The target is a bacterial HTH hxlR-type domain-containing protein.

Target sequence: MNIEPNLCRVEDALEIIVGKWKPIILLHLLKNGTMRFSDLKRSIPNITQKMLTKNLRELENEDIIERFVYPQVPPKVEYSITEYGKELEPLLHAMHKWGVKHALHKQQYKFI

Starting nanobody, numbered sequentially along the chain: EVQLVESGGGLVQAGGSLRLSCVASGITISNDLMAWYRQPPGNERDWVATIYKDETLLADSVKGRFTVSRDNAKNTLYLQMNSLEPEDTATYYCWDVEIDIWGQGTLVTVSS

Folding the sequences together gives this model.
Amino acid sequence: MNIEPNLCRVEDALEIIVGKWKPIILLHLLKNGTMRFSDLKRSIPNITQKMLTKNLRELENEDIIERFVYPQVPPKVEYSITEYGKELEPLLHAMHKWGVKHALHKQQYKFI
Amino acid sequence: EVQLVESGGGLVQAGGSLRLSCVASGITISNDLMAWYRQPPGNERDWVATIYKDETLLADSVKGRFTVSRDNAKNTLYLQMNSLEPEDTATYYCWDVEIDIWGQGTLVTVSS
Repeated sequence: MNIEPNLCRVEDALEIIVGKWKPIILLHLLKNGTMRFSDLKRSIPNITQKMLTKNLRELENEDIIERFVYPQVPPKVEYSITEYGKELEPLLHAMHKWGVKHALHKQQYKFI
Repeated sequence: EVQLVESGGGLVQAGGSLRLSCVASGITISNDLMAWYRQPPGNERDWVATIYKDETLLADSVKGRFTVSRDNAKNTLYLQMNSLEPEDTATYYCWDVEIDIWGQGTLVTVSS
């Protein structure tokens, strides 16, 4: 590891992806491509409209997702992950793998 | 709770004017794709207008008579209806296209 601890930028990445919902939203967009708000809401258990709106706006503001607005009839709004946002996929995968590993570690520790 | 509430409907003589309001609560609509639809008695909902930022679109049947606007400070969408005709008689609905939420509607009756 060649990261200087006092100069690391890990907290900048955490500010974007930390939270209950953003990793899940991004994984759905990575898997399914372009989705509407209602598709995302239906796909994510227990997310509220307010929470989904907030998280989508934050991800859009950071250029992680792109919002397509079609005002012509029939009007619609769609979301896709950007090419820049796709660079997060390896990070999300690594976090998932470690999360699974840690869950198993907790089970073993708990039985001791 | 997310709600859209329309108001301003009523009975008006042909050639008259009305201004409809759609007040949003629980979300901020300032950058959402918003639409007005109307449902004439015994018919399906028809598109009236769409607004996104500064861009507006109007149905051919209402061009030159209706305008759509919003006041972001009041979180409110407006439909200004001028030169009203009996065929404009309908229940008018606002729709937040982005999150797929409809208001309950406001009745407009245009007498000849």

All structures and changes in binding described here are predictions from a computational model, not experimental observations.

Round 1 brings T50L+E98P, which is superior by the score and becomes the incumbent. In CDR2, L50 gives up threonine's hydrogen bond to the backbone of target P71 but extends its packing from P71 to Q72 and P75 in the same loop. In CDR3, P98 loses glutamate's salt bridge to target R67, stays against V77 and hydrogen-bonds to Y79 through its backbone. Binder D32 now pairs with R67, and the backbone of binder I99 bonds to target Q49. Either substitution, or both, could account for the gain.

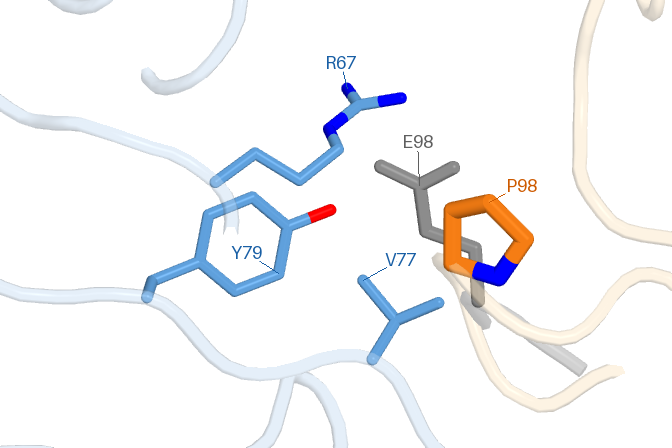
E98P beside target R67, V77 and Y79, with the old side chain gray, the new one orange and target residues blue. Throughout, dashed lines are the polar contacts of just the one model drawn; the text follows the consensus of the predictions, so the two can differ.

In round 2, L50Y+D100N is far inferior by the score, and the model cannot place the binder with confidence. The incumbent's L50 lies against target P71, Q72 and P75, while D100 in CDR3 hydrogen-bonds to target S38. Tyrosine adds bulk and asparagine removes a charge, but their effects cannot be separated.

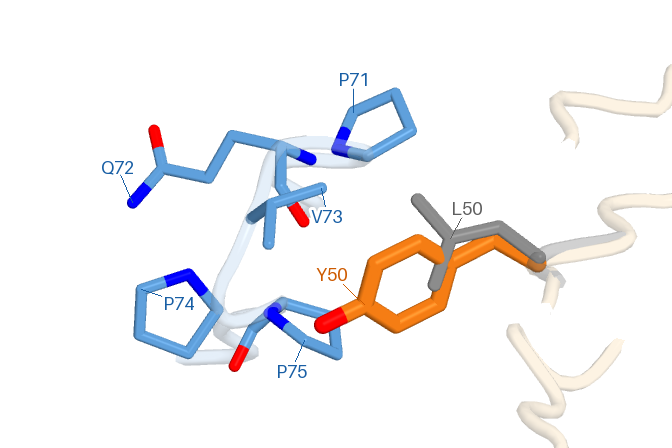
L50Y laid onto the incumbent's pose, near target P71 through P75.

Round 3 tests D100V alone, and by the score it is greatly inferior, again without a reliable binding mode. Valine lacks aspartate's charge and cannot keep its side-chain hydrogen bond to target S38, which suggests that polar chemistry matters beside this helix.

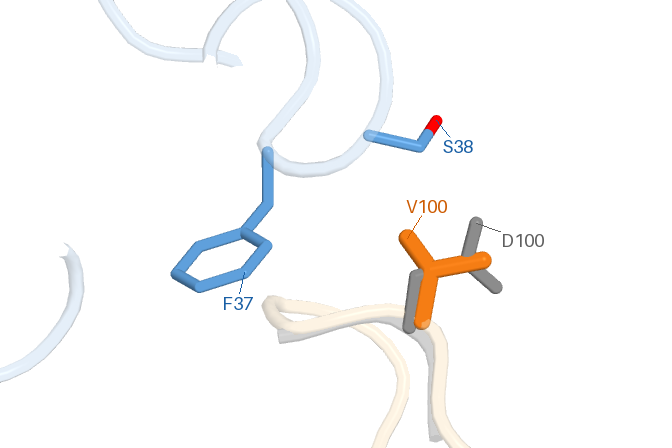
D100V laid onto the incumbent's pose, with target F37 and S38.

Y52F+W95Y, in round 4, is inferior by the score, and by a wide margin. In CDR2, F52 keeps tyrosine's packing on target V69 and P71. In CDR3, W95 rested on target P75, whereas the smaller Y95 only grazes R36. Binder Y37 also leaves P75, and binder T28 loses its backbone bond to target R57. A new salt bridge from binder D100 to R36 does not compensate. The contacts cast suspicion on position 95, though the pair does not isolate it.

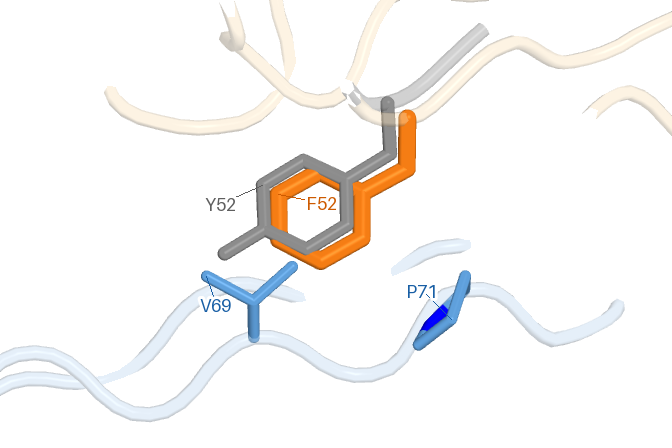
Y52F with target V69 and P71.

Round 5 combines Y52L+K53P, which comes out far inferior by the score and yields no dependable complex. Leucine replaces the ring that covered target V69 and P71. K53 had no persistent target contact, but proline there could distort CDR2, so either change may be responsible.

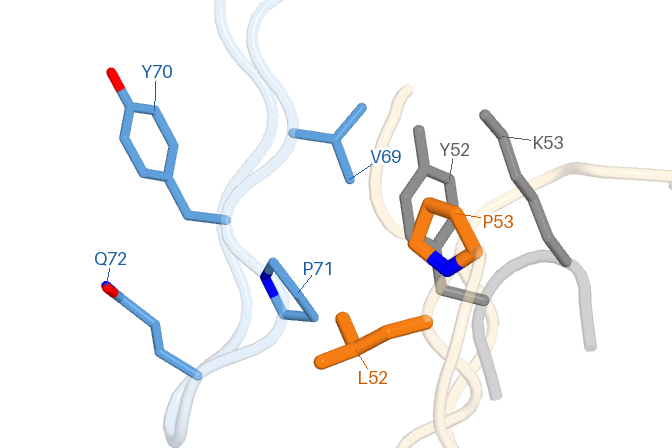
Y52L+K53P laid onto the incumbent's pose, near target V69, Y70, P71 and Q72.

With I27V, round 6 gives a design that is superior by the score and takes over as the incumbent. In CDR1, I27 only brushes target T53, and the shorter valine brushes both T53 and R57. Such faint contacts do not explain the gain, although a smaller side chain might let the loop settle more easily against that helix.

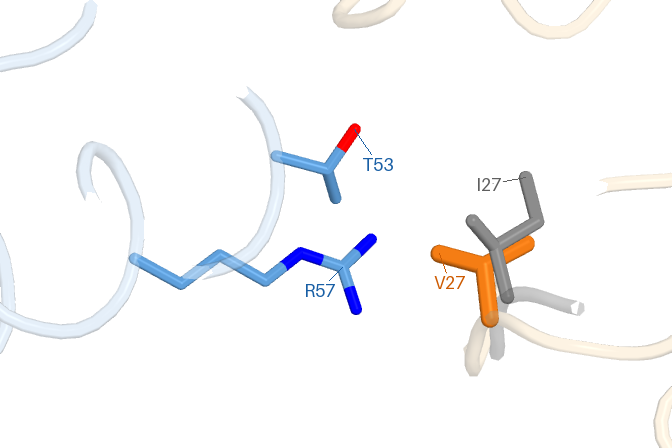
I27V with target T53 and R57.

Round 7 makes D100Y, and the result is much inferior by the score, with no trustworthy pose. In this incumbent, D100 makes only glancing contact with target S38 and Q49, so a lost hydrogen bond cannot be the whole explanation. Both valine and tyrosine remove the negative charge, which may matter near target R36.

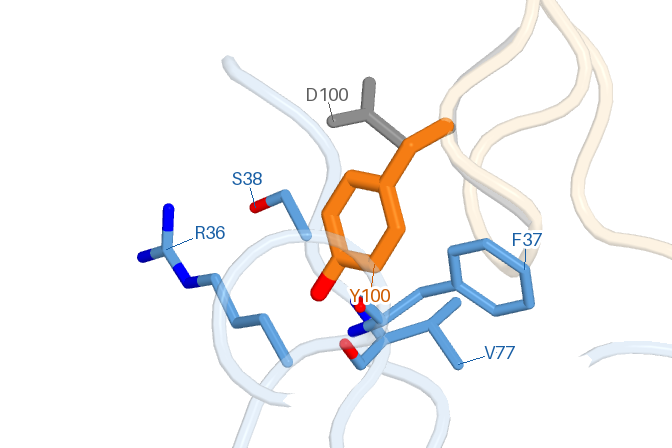
D100Y laid onto the incumbent's pose, among target R36, F37, S38 and V77.

In round 8, Y52F alone is about level with the incumbent by the score and is not kept. Tyrosine packs on target V69, and phenylalanine on V69 and P71. The hydroxyl appears dispensable, which points more firmly to W95Y as the source of the loss in round 4.

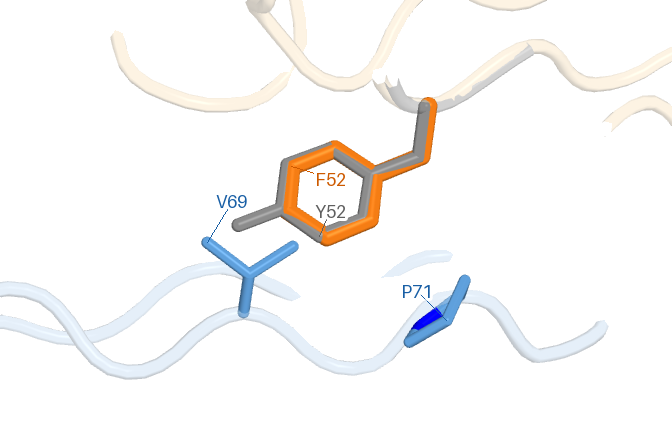
Y52F beside target V69 and P71.

Round 9 pairs P98E+I99L, and the score rates it far inferior. E98 restores the salt bridge to target R67, but binder V97 slips off target V77 and binder Y37 off P75. I99 packed on target F37 and T53 and bonded to Q49 through its backbone, whereas L99 keeps only F37. CDR3 seems to sit differently, with either substitution a possible cause.

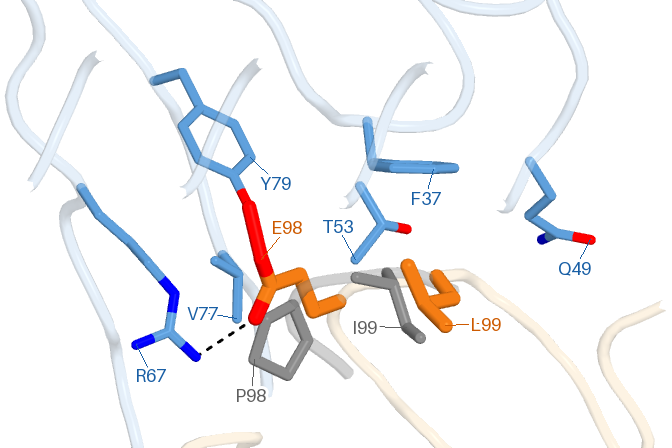
P98E+I99L with target F37, Q49, T53, R67, V77 and Y79.

I99P, in round 10, is inferior by the score. Proline retains the packing on target F37 and the backbone bond to Q49, but does not reach T53. Binder D32 also loses its salt bridge to target R67, and binder Y37 its contact with P75. Isoleucine's branched side chain may be better shaped to span F37 and T53.

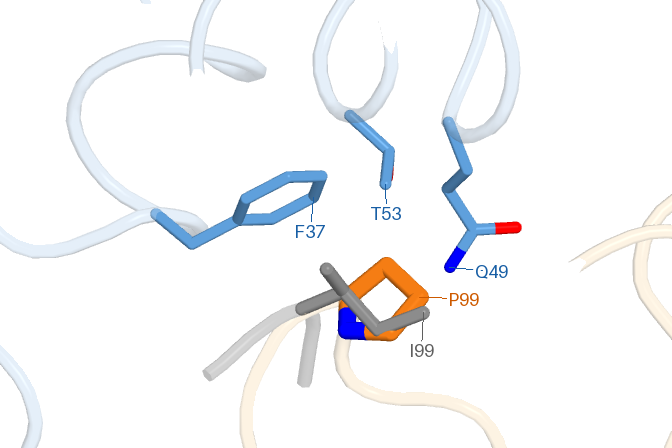
I99P with target F37, Q49 and T53.

Round 11 tries T28V+L50Y, which is markedly inferior by the score and has no convincing docked structure. T28 in CDR1 bonds to target R57 through its backbone, something valine could in principle also do. Both designs carrying Y50 have lost their pose, hinting that the ring crowds the target loop from P71 to P75, but each has a second substitution.

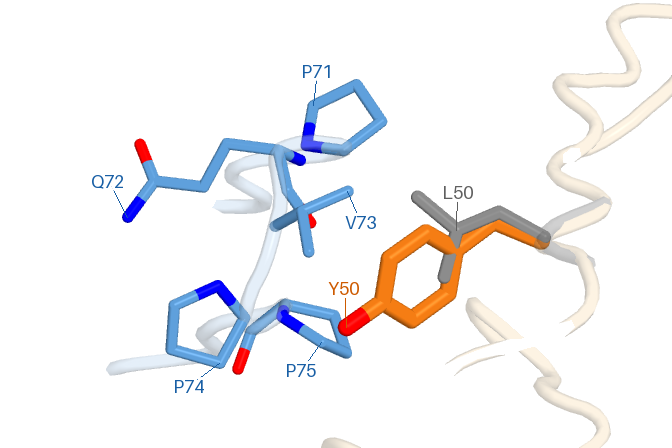
L50Y laid onto the incumbent's pose, against target P71 through P75.

Round 12 introduces E55L, superior by the score and adopted as the incumbent. The glutamate in CDR2 had no lasting contact with the target, while leucine packs on target P71. Binder L50 no longer touches P75, but the exchange is favorable overall, probably because a nonpolar side chain helps cover the proline ring.

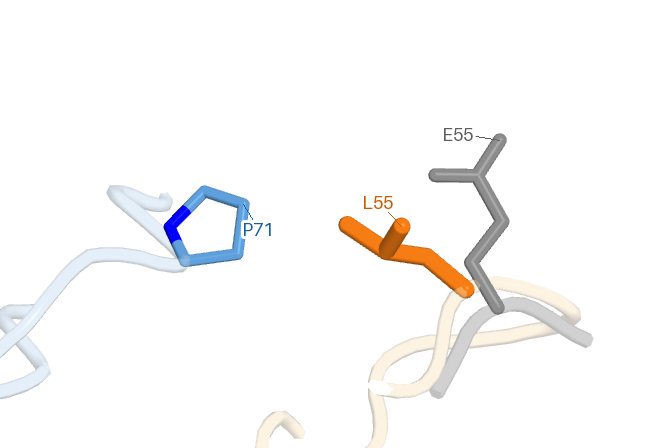
E55L with target P71.

For Y52S in round 13, the verdict is inferior by the score. Tyrosine lies across target V69 and P71, whereas serine hardly reaches P71 and leaves V69. Together with the neutral Y52F, this suggests that the ring is the useful part of the residue.

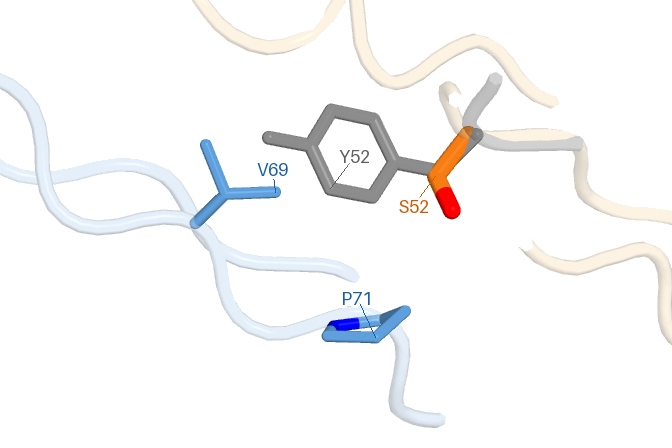
Y52S with target V69 and P71.

Round 14 reverts one position with L50T, and the design is far inferior by the score. Threonine keeps target P71 but drops Q72, and does not recover its original hydrogen bond. Farther away, binder T28 and D32 both lose their bonds to target R57. Leucine thus matters in its own right, perhaps by setting the angle of the whole binder against the target.

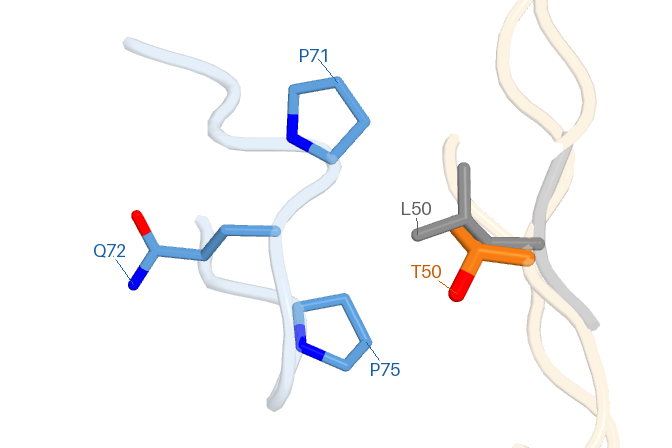
L50T with target P71, Q72 and P75.

D32F, in round 15, proves greatly inferior by the score. The CDR1 aspartate forms salt bridges with both target R57 and R67, while phenylalanine merely packs on R67. The backbone bonds from binder T28 to R57 and from binder I99 to target Q49 also disappear. An uncharged ring seems a poor substitute for a carboxylate between two arginines.

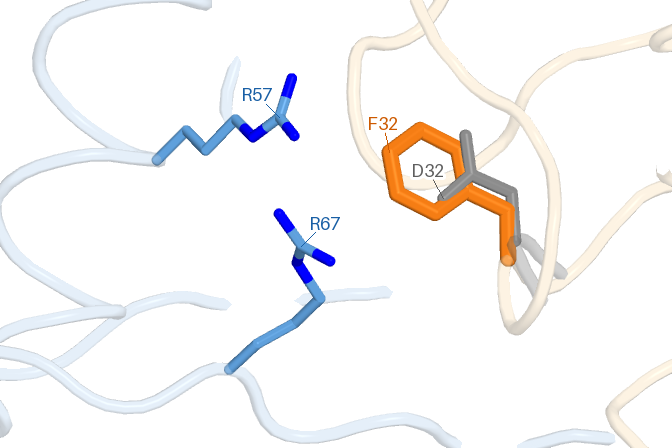
D32F with target R57 and R67.

In round 16, L50G+L55Y is far inferior by the score, and the binder's placement becomes uncertain. Both leucines packed on target P71, with L50 also touching Q72. Glycine removes one side chain and tyrosine enlarges the other. The loss fits the need for leucine seen in round 14, but leaves Y55 unjudged on its own.

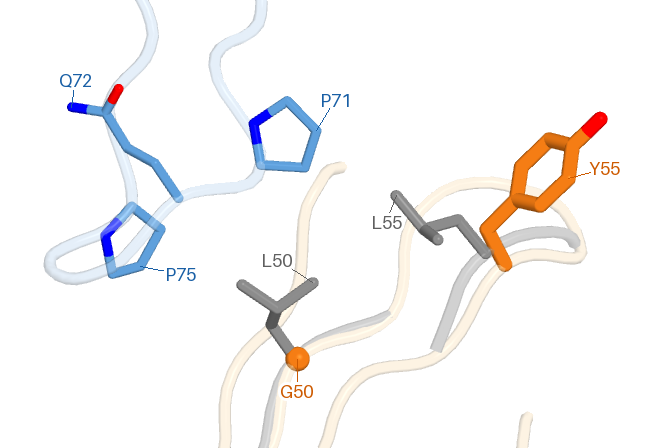
L50G+L55Y laid onto the incumbent's pose, near target P71, Q72 and P75.

Round 17 tests D100S, which the score finds much inferior, with no well-defined complex. Here D100 packs on target F37. Serine is small and polar, so neither excess bulk nor hydrophobicity explains every loss at this position. The shared feature is the missing carboxylate, although aspartate's shifting contacts do not show why it is needed.

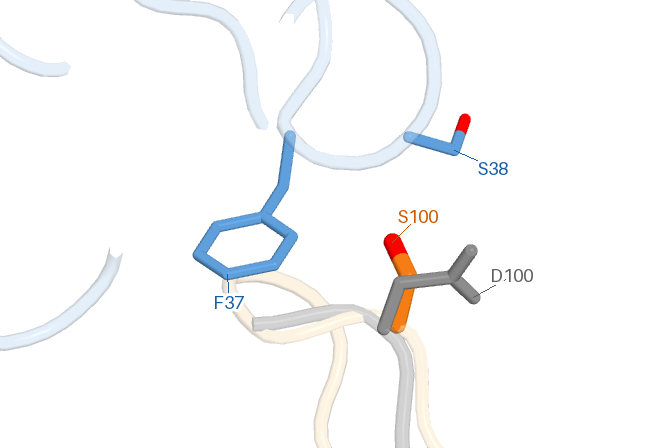
D100S laid onto the incumbent's pose, with target F37 and S38.

T28Q+D32E, in round 18, is inferior by the score to a large degree. Q28 loses threonine's backbone bond to target R57, and E32 pairs with R67 alone where aspartate held both arginines. Keeping the charge is not enough in this combination. The release of R57 is a plausible cause, but it cannot be assigned to one substitution.

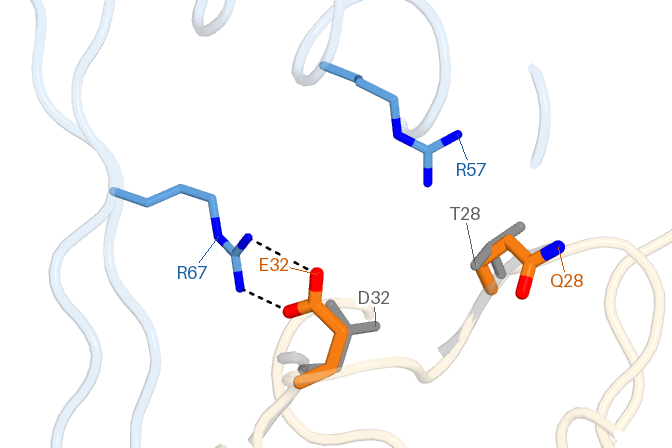
T28Q+D32E with target R57 and R67.

Round 19 makes P98E alone, and it is far inferior by the score. Glutamate keeps the packing on target R67 and V77, and adds a salt bridge to R67 and packing on Y79. However, binder D32 loses R67, binder V97 loses V77 and binder Y37 loses target P75. Proline may hold CDR3 in a favorable shape while leaving R67 to D32. This reversal could also account for much of the loss in round 9.

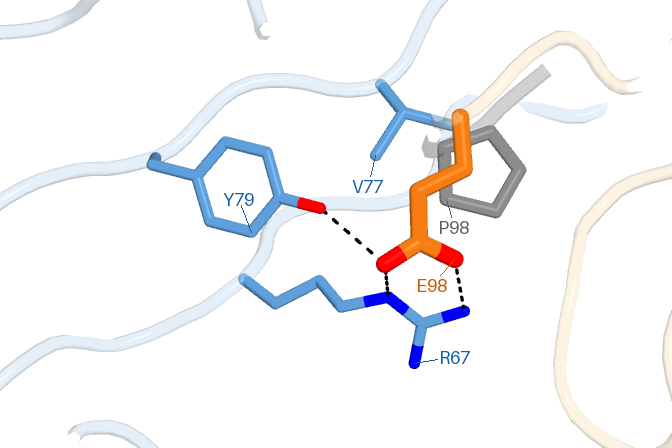
P98E with target R67, V77 and Y79.

The best design is the incumbent from round 12, carrying I27V+T50L+E55L+E98P. It is far superior to the start by the score, and its interface is predicted with confidence.

Final nanobody: EVQLVESGGGLVQAGGSLRLSCVASGVTISNDLMAWYRQPPGNERDWVALIYKDLTLLADSVKGRFTVSRDNAKNTLYLQMNSLEPEDTATYYCWDVPIDIWGQGTLVTVSS

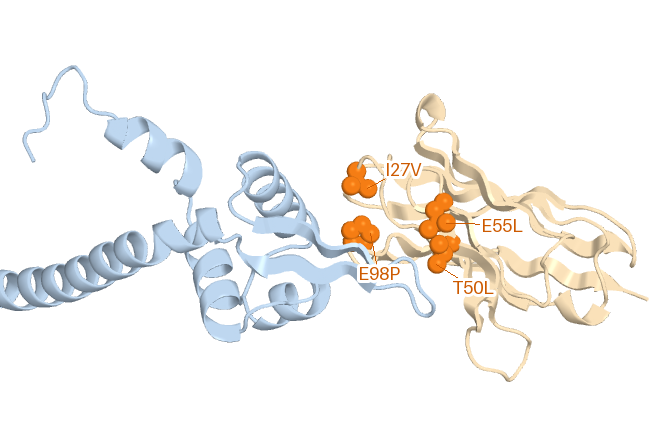
The whole final complex, with the target pale blue, the binder pale orange and side chains that differ from the start as orange spheres.

The predictions favor a binder that covers the target's stretch from V69 to V77 with nonpolar side chains. Binder L50 and L55 pack on P71, and an aromatic ring at 52, tyrosine or phenylalanine, lies over V69 and P71. Binder L33, Y37, W47, W95 and V97 complete this surface, though only W95 among them is varied, and only in a pair.

Beside that patch, the target's R57 and R67 are best met by aspartate at binder position 32, with the backbone of T28 also holding R57 and valine preferred to isoleucine at 27. In CDR3, the predictions favor proline at 98 against target V77 and Y79, isoleucine at 99 across target F37 and T53, and aspartate at 100.

They disfavor shrinking 50 or 52, removing the charge at 32 or 100, and placing proline at 99. Tyrosine at 50 or 95 is also suspect, on the evidence of paired substitutions. Glutamate at 98 is best avoided despite its salt bridge, since that local gain comes with lost contacts elsewhere and weaker predicted binding.